Target, the DNA-deoxyinosine glycosylase of Pygmaiobacter massiliensis (possibly a single domain of it): MAQAEQVAHPLAPVYDKNSKVLILGTMPSPASRKAGFYYMHPQNRFWKVICTILNEPLPDTIEEKRDLLLRRGIALWDTLASCEIEGAADAAIKCPVPNDFGPILETASLRAMFTTGKKAYQLYTKHCAETCGIPALLLPSSSPANCAVKFDALCDAYGAILPYLDAPKEREE

Starting design, a 76-residue minibinder: QKRREERRLLEEMFDELIKQFKNILKQFNRFLSGGGGGDDDDDDEYYTPEDLLEMIKNFIATIKYFLKELEEFLAQ

Modelled complex:
Amino acid sequence: MAQAEQVAHPLAPVYDKNSKVLILGTMPSPASRKAGFYYMHPQNRFWKVICTILNEPLPDTIEEKRDLLLRRGIALWDTLASCEIEGAADAAIKCPVPNDFGPILETASLRAMFTTGKKAYQLYTKHCAETCGIPALLLPSSSPANCAVKFDALCDAYGAILPYLDAPKEREE
Amino acid sequence: QKRREERRLLEEMFDELIKQFKNILKQFNRFLSGGGGGDDDDDDEYYTPEDLLEMIKNFIATIKYFLKELEEFLAQ
């Protein structure tokens, strides 16, 4: 008999007053939790997709990744603050506790909210959208498990964030 | 205690591998069934032999990542 385990979200959200778009998953993957930042599995395509659609060089470090997001007006977090997971099945999320988006909403004038993957979309819509007053738009998962979606198709889908961003700030050297 | 958390992370990583494998197997079975593609939805548009090979290469990379994590855990 599998035991239910409490899982708490260990990562701080990435945002500031300049953030225009918030992108949410459900919970960070085990690789991301181990690395201490978002989308850190080496085979996760998030960073390549984001940098491709923004026409930005791929950053190497967590600090460079954070700086890229903040400069380009992209905030990151997840839908859940905690949940109970029974066994190994990802469909067995129980007792979801959503994050409190109040501090982000008070700090940033978000123009759009996106979720990565259908599970995050369903959870946000059910538990968060009414309180936040912003419906989410669905993006395909960047996880290596979503392997049948080609890179170009991911970029096309993630391009949906671009109309909500400001023009890039010049980083003249 | 920290080791219990590390073991739990490995279990989740393995579950993620299994999900990726199931998706590849689904695509591979459709390919081997004599081109049953095109009778479903949009997923069939990614089923060239080159696409399948790329999915398998990416899965091998994910396995290598998992093996590295497992080796580090067992060396403790």

The binder lays two helices, joined by a loop, across the site. Its first helix runs from target Glu5, Pro30 and Arg33, past Ala88 and Asp90, to the small, mostly nonpolar target residues between Pro144 and Ala148. Its second helix returns from target Lys150, over the loop of His41, Pro42 and Gln43, to Lys34. Every structure here, and every gain, loss or lack of change, is a computed estimate rather than a measurement.

## Design 1: p.Glu16Asp

Predicted binding is sharply reduced by p.Glu16Asp. In the starting design, Glu16 of the first helix rests against target Pro30; with aspartate, the binder has no reliable placement. Since the charge is kept, shorter reach or aspartate's weaker helix preference may be responsible.

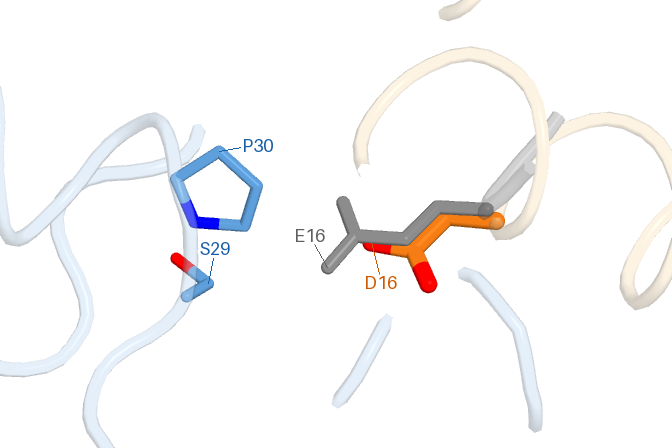
The p.Glu16Asp substitution near target Ser29 and Pro30, with the old side chain gray, the new one orange and target residues blue. The close-ups each come from a single predicted structure, whose polar contacts are dashed; only those that persist from model to model count as bonds in the text.

## Design 2: p.Thr62Tyr

In the second helix, p.Thr62Tyr is expected to hurt badly. Threonine sits against target His41, whereas the tyrosine variant yields no trustworthy complex. There is probably too little room for an aromatic ring beside this target loop.

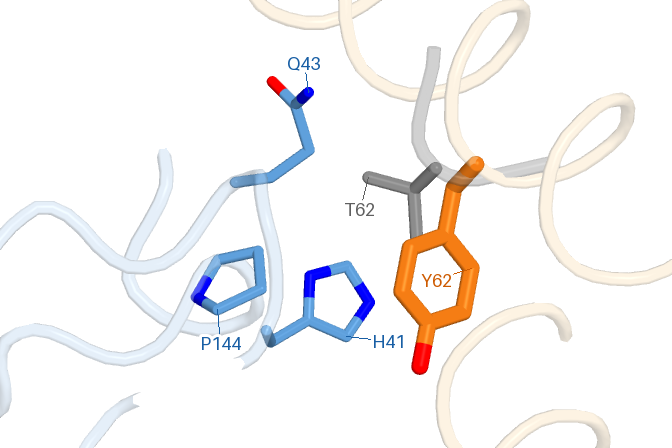
The p.Thr62Tyr variant overlaid on the earlier pose, with target His41, Gln43 and Pro144.

## Design 3: p.Glu12Arg

The charge reversal p.Glu12Arg is far inferior by the score. Binder Glu12, in the first helix, touches target Pro30 and forms a salt bridge with Arg33. Arginine leaves the docking uncertain, perhaps because it suits this positively charged spot in neither shape nor charge.

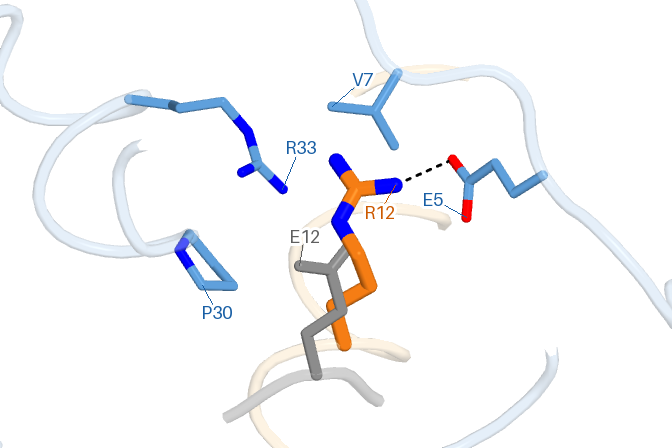
Close-up of p.Glu12Arg with target Glu5, Val7, Pro30 and Arg33.

## Design 4: p.Met55Ile

The substitution p.Met55Ile is predicted to be tolerated, without displacing the starting design as the running best. From the second helix, methionine covers target Cys147 and Ala148. Isoleucine reaches only Cys147, which binder Gln20 no longer touches. A shorter hydrophobic side chain seems sufficient.

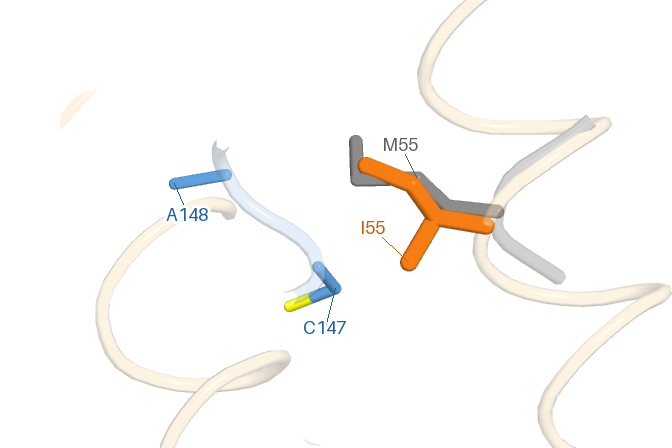
Close-up of p.Met55Ile with target Cys147 and Ala148.

## Design 5: p.Leu9Gln

With p.Leu9Gln, predicted binding is reduced, so leucine stays. This first-helix residue lies against target Pro30 and Arg33, while glutamine keeps only Pro30. Binder Glu16 also leaves Pro30, and binder Lys19 loses its salt bridge to target Asp90. A polar amide likely matches the proline ring and arginine's hydrocarbon stem less well.

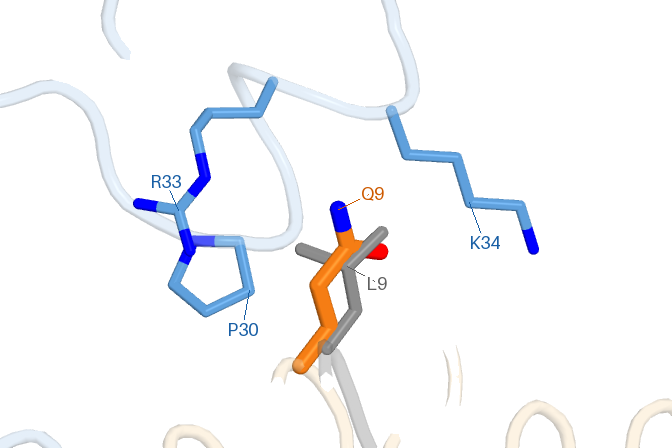
The p.Leu9Gln substitution beside target Pro30, Arg33 and Lys34.

## Design 6: p.Glu72Asp

Predicted binding is essentially unchanged by p.Glu72Asp, which is not adopted. Glutamate, near the end of the second helix, pairs with target Lys34, but the shorter aspartate makes no lasting contact. This particular salt bridge appears dispensable.

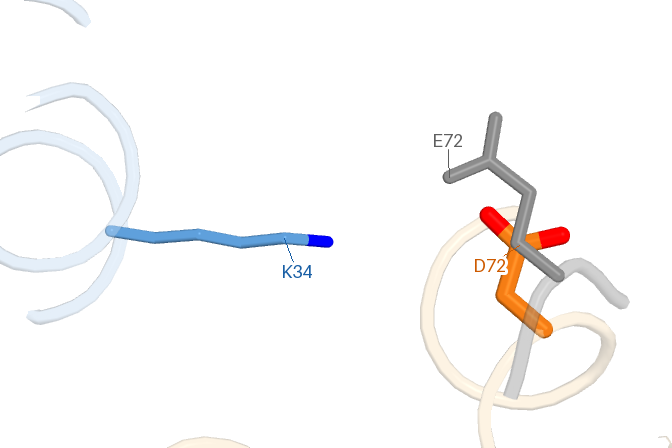
Close-up of p.Glu72Asp with target Lys34.

## Design 7: p.Glu12Pro

The substitution p.Glu12Pro is predicted to be severely damaging. Where glutamate meets target Pro30 and Arg33, proline gives no dependable binding mode. It removes the long acidic side chain and, lacking a backbone amide hydrogen, may also distort the first helix.

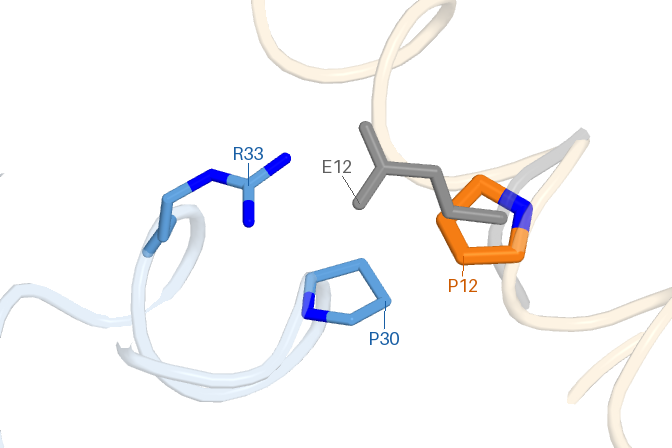
The p.Glu12Pro variant overlaid on the earlier pose, with target Pro30 and Arg33.

## Design 8: p.Glu12Asp

By the score, p.Glu12Asp is far inferior to the running best, still the starting design. Glutamate's contacts with target Pro30 and Arg33 give way to an unresolved interface despite the conserved charge. Taken with arginine and proline, this suggests that glutamate's particular combination of length, charge and helix compatibility matters.

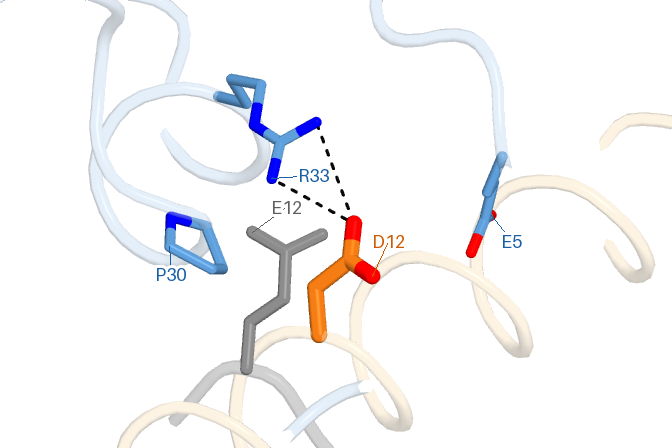
The p.Glu12Asp substitution near target Glu5, Pro30 and Arg33.

## Design 9: p.Lys64Glu

Predicted binding is improved by p.Lys64Glu, and this design becomes the running best. Neither lysine nor glutamate at this second-helix position touches the target consistently, so contacts do not explain the gain. A longer-range electrostatic effect is one possibility.

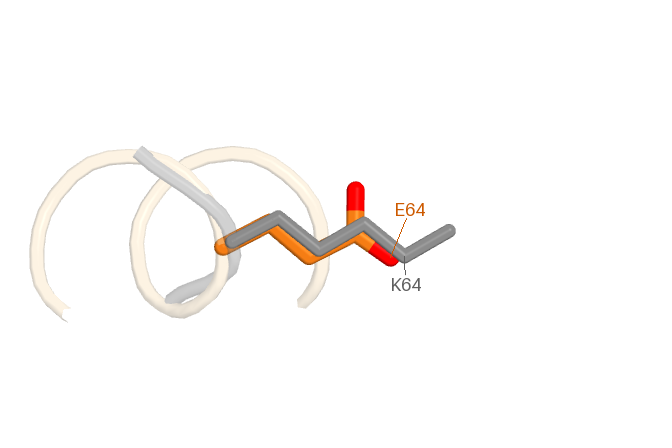
Close-up of p.Lys64Glu, with no target residue near enough to draw.

## Design 10: p.Glu69Asn

Adding p.Glu69Asn is expected to hurt greatly, and it is dropped. Glu69 of the second helix lies along target Lys34 and forms a salt bridge with it; the shorter, neutral asparagine leaves no convincing complex. Position 69 seems a more important partner for Lys34 than position 72, although the substitution there preserves the charge.

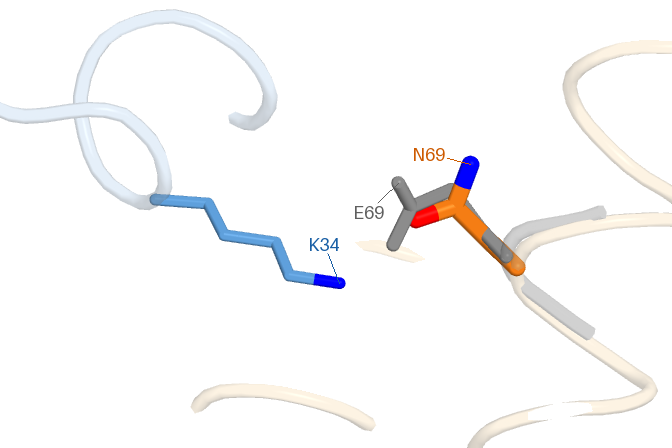
The p.Glu69Asn variant overlaid on the earlier pose, with target Lys34.

## Design 11: p.Met13Asp

In the first helix, p.Met13Asp is predicted to be advantageous and joins p.Lys64Glu in the running best. Aspartate touches target Pro30, as methionine does. Meanwhile, binder Glu12 loses its salt bridge to target Arg33, binder Glu16 leaves Pro30, and binder Thr62 eases away from target His41. These losses do not account for the gain, but they suggest that Glu12 offers more than its salt bridge.

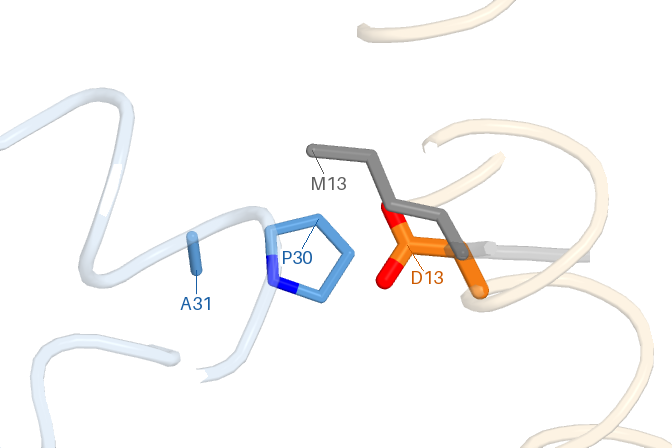
Close-up of p.Met13Asp with target Pro30 and Ala31.

## Design 12: p.Leu9Phe

The substitution p.Leu9Phe leaves predicted binding about the same and is not carried forward. Phenylalanine meets target Pro30 and Arg33 just as leucine does, and binder Asp15 gains a hydrogen bond to the backbone of target Ala89. The position apparently accommodates a larger nonpolar group without benefiting.

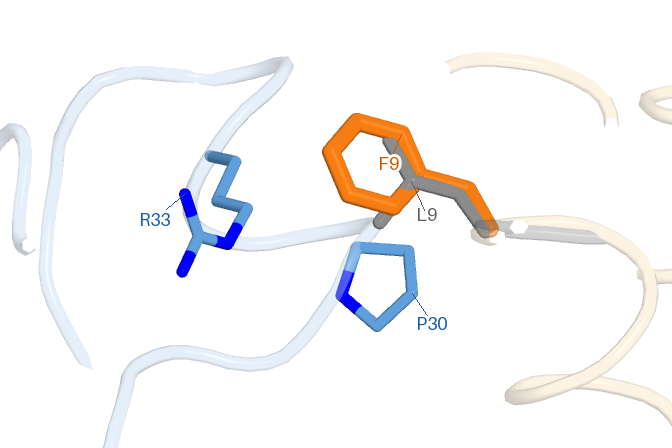
The p.Leu9Phe substitution beside target Pro30 and Arg33.

## Design 13: p.Ala61Asp

By the score, p.Ala61Asp is level with the running best, which keeps alanine. Either residue contacts target Gln43 from the second helix. That polar neighbor presumably accepts a small acid as readily as a methyl group.

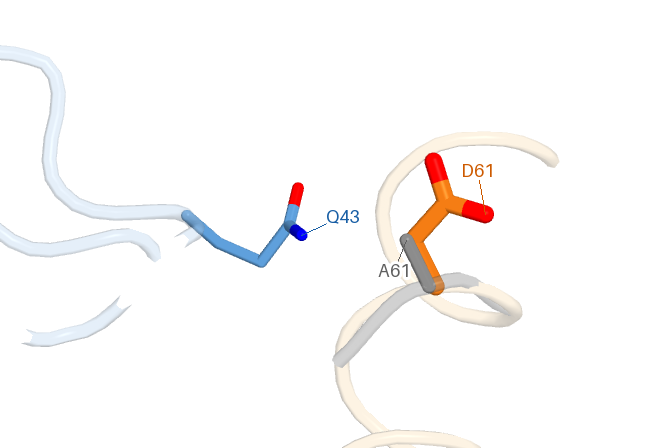
Close-up of p.Ala61Asp with target Gln43.

## Design 14: p.Gln27Val

The substitution p.Gln27Val is expected to help, and it enters the running best. Late in the first helix, both glutamine and valine rest on target Ala148. With the partner unchanged, the gain may come from a better match between compact, nonpolar valine and the alanine's methyl group.

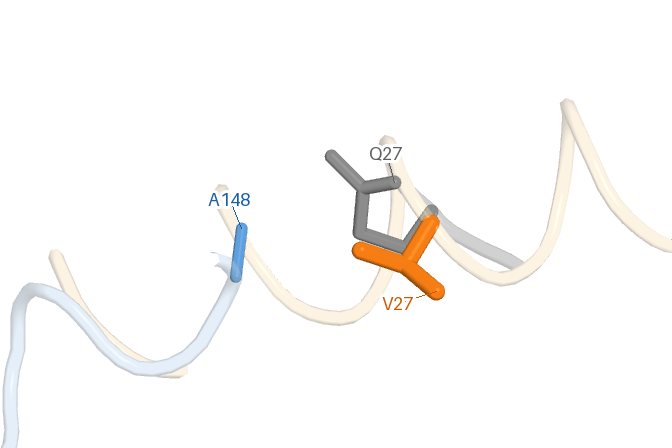
The p.Gln27Val substitution beside target Ala148.

## Design 15: p.Thr62Leu

Predicted binding is greatly reduced by p.Thr62Leu, so threonine remains. In the running best it only grazes target His41, Gln43 and Pro144, yet with leucine the binder cannot be placed reliably. As with tyrosine, extra bulk may stop the second helix from seating.

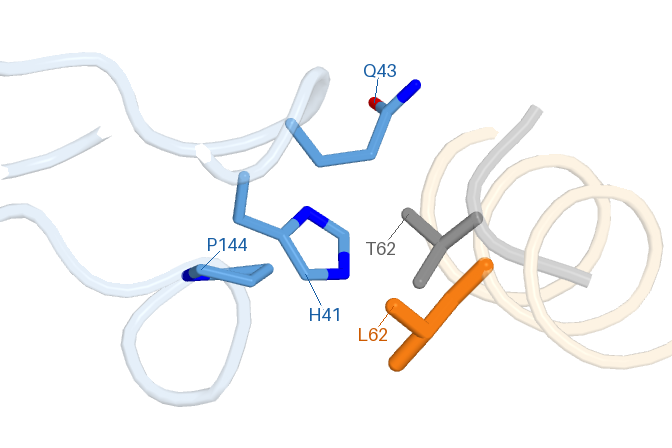
The p.Thr62Leu variant overlaid on the earlier pose, with target His41, Gln43 and Pro144.

## Design 16: p.Leu9Met

The substitution p.Leu9Met is predicted to be tolerated, with no clear gain, and is not kept. Leucine now contacts only target Pro30. Methionine also reaches target Arg33, whose salt bridge with binder Glu12 returns. Alongside phenylalanine and glutamine, this implies that nonpolar character counts for more here than exact shape.

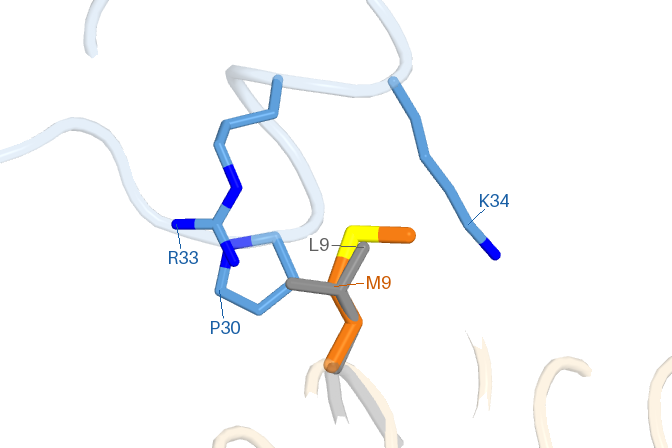
Close-up of p.Leu9Met with target Pro30, Arg33 and Lys34.

## The final design and the target's preferences

The overall best is design 14, which combines p.Met13Asp, p.Gln27Val and p.Lys64Glu. It is far superior to the start by the score, and its interface is predicted with confidence.

Final sequence: QKRREERRLLEEDFDELIKQFKNILKVFNRFLSGGGGGDDDDDDEYYTPEDLLEMIKNFIATIEYFLKELEEFLAQ

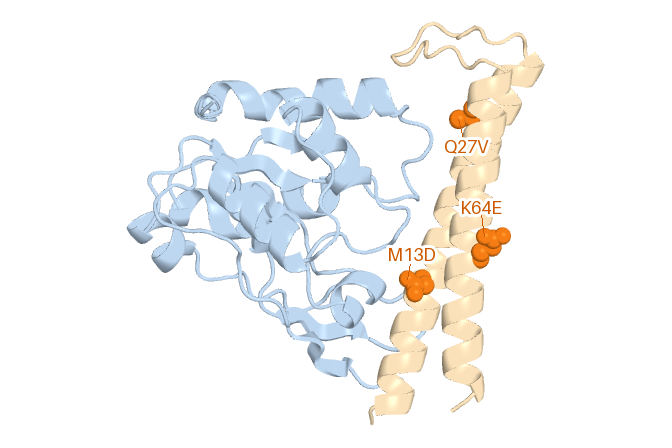
The whole final complex, with the target pale blue, the binder pale orange and side chains that differ from the start as orange spheres.

On the first helix, the predictions favor glutamate at binder positions 12 and 16, which in the final model touch target Pro30 and hydrogen-bond to target Ser143, respectively. Around Pro30 they also prefer a hydrophobic residue at 9 and aspartate over methionine at 13. At 27, facing target Ala148, nonpolar valine is favored over glutamine.

On the second helix, they favor the small threonine at 62 and glutamate at 69 opposite target Lys34. Glutamate is also preferred to lysine at 64, away from direct contact. Positions 55, 61 and 72 each tolerate the one substitution tried.

Other modelled contacts are untested by substitution. Binder Gln20 and Asn23 meet the stretch around target Ala145, and binder Tyr65 lies on target His41 and Pro42. Binder Arg4 and Arg8 pair with target Glu5, while the binder's loop and Asp51 engage target Lys150.

The predictions argue against shortening the acids at 12 and 16, arginine or proline at 12, glutamine at 9, bulky residues at 62 and asparagine at 69. They do not reward added contacts as such, and appear to favor side chains whose length, size and polarity fit their surroundings.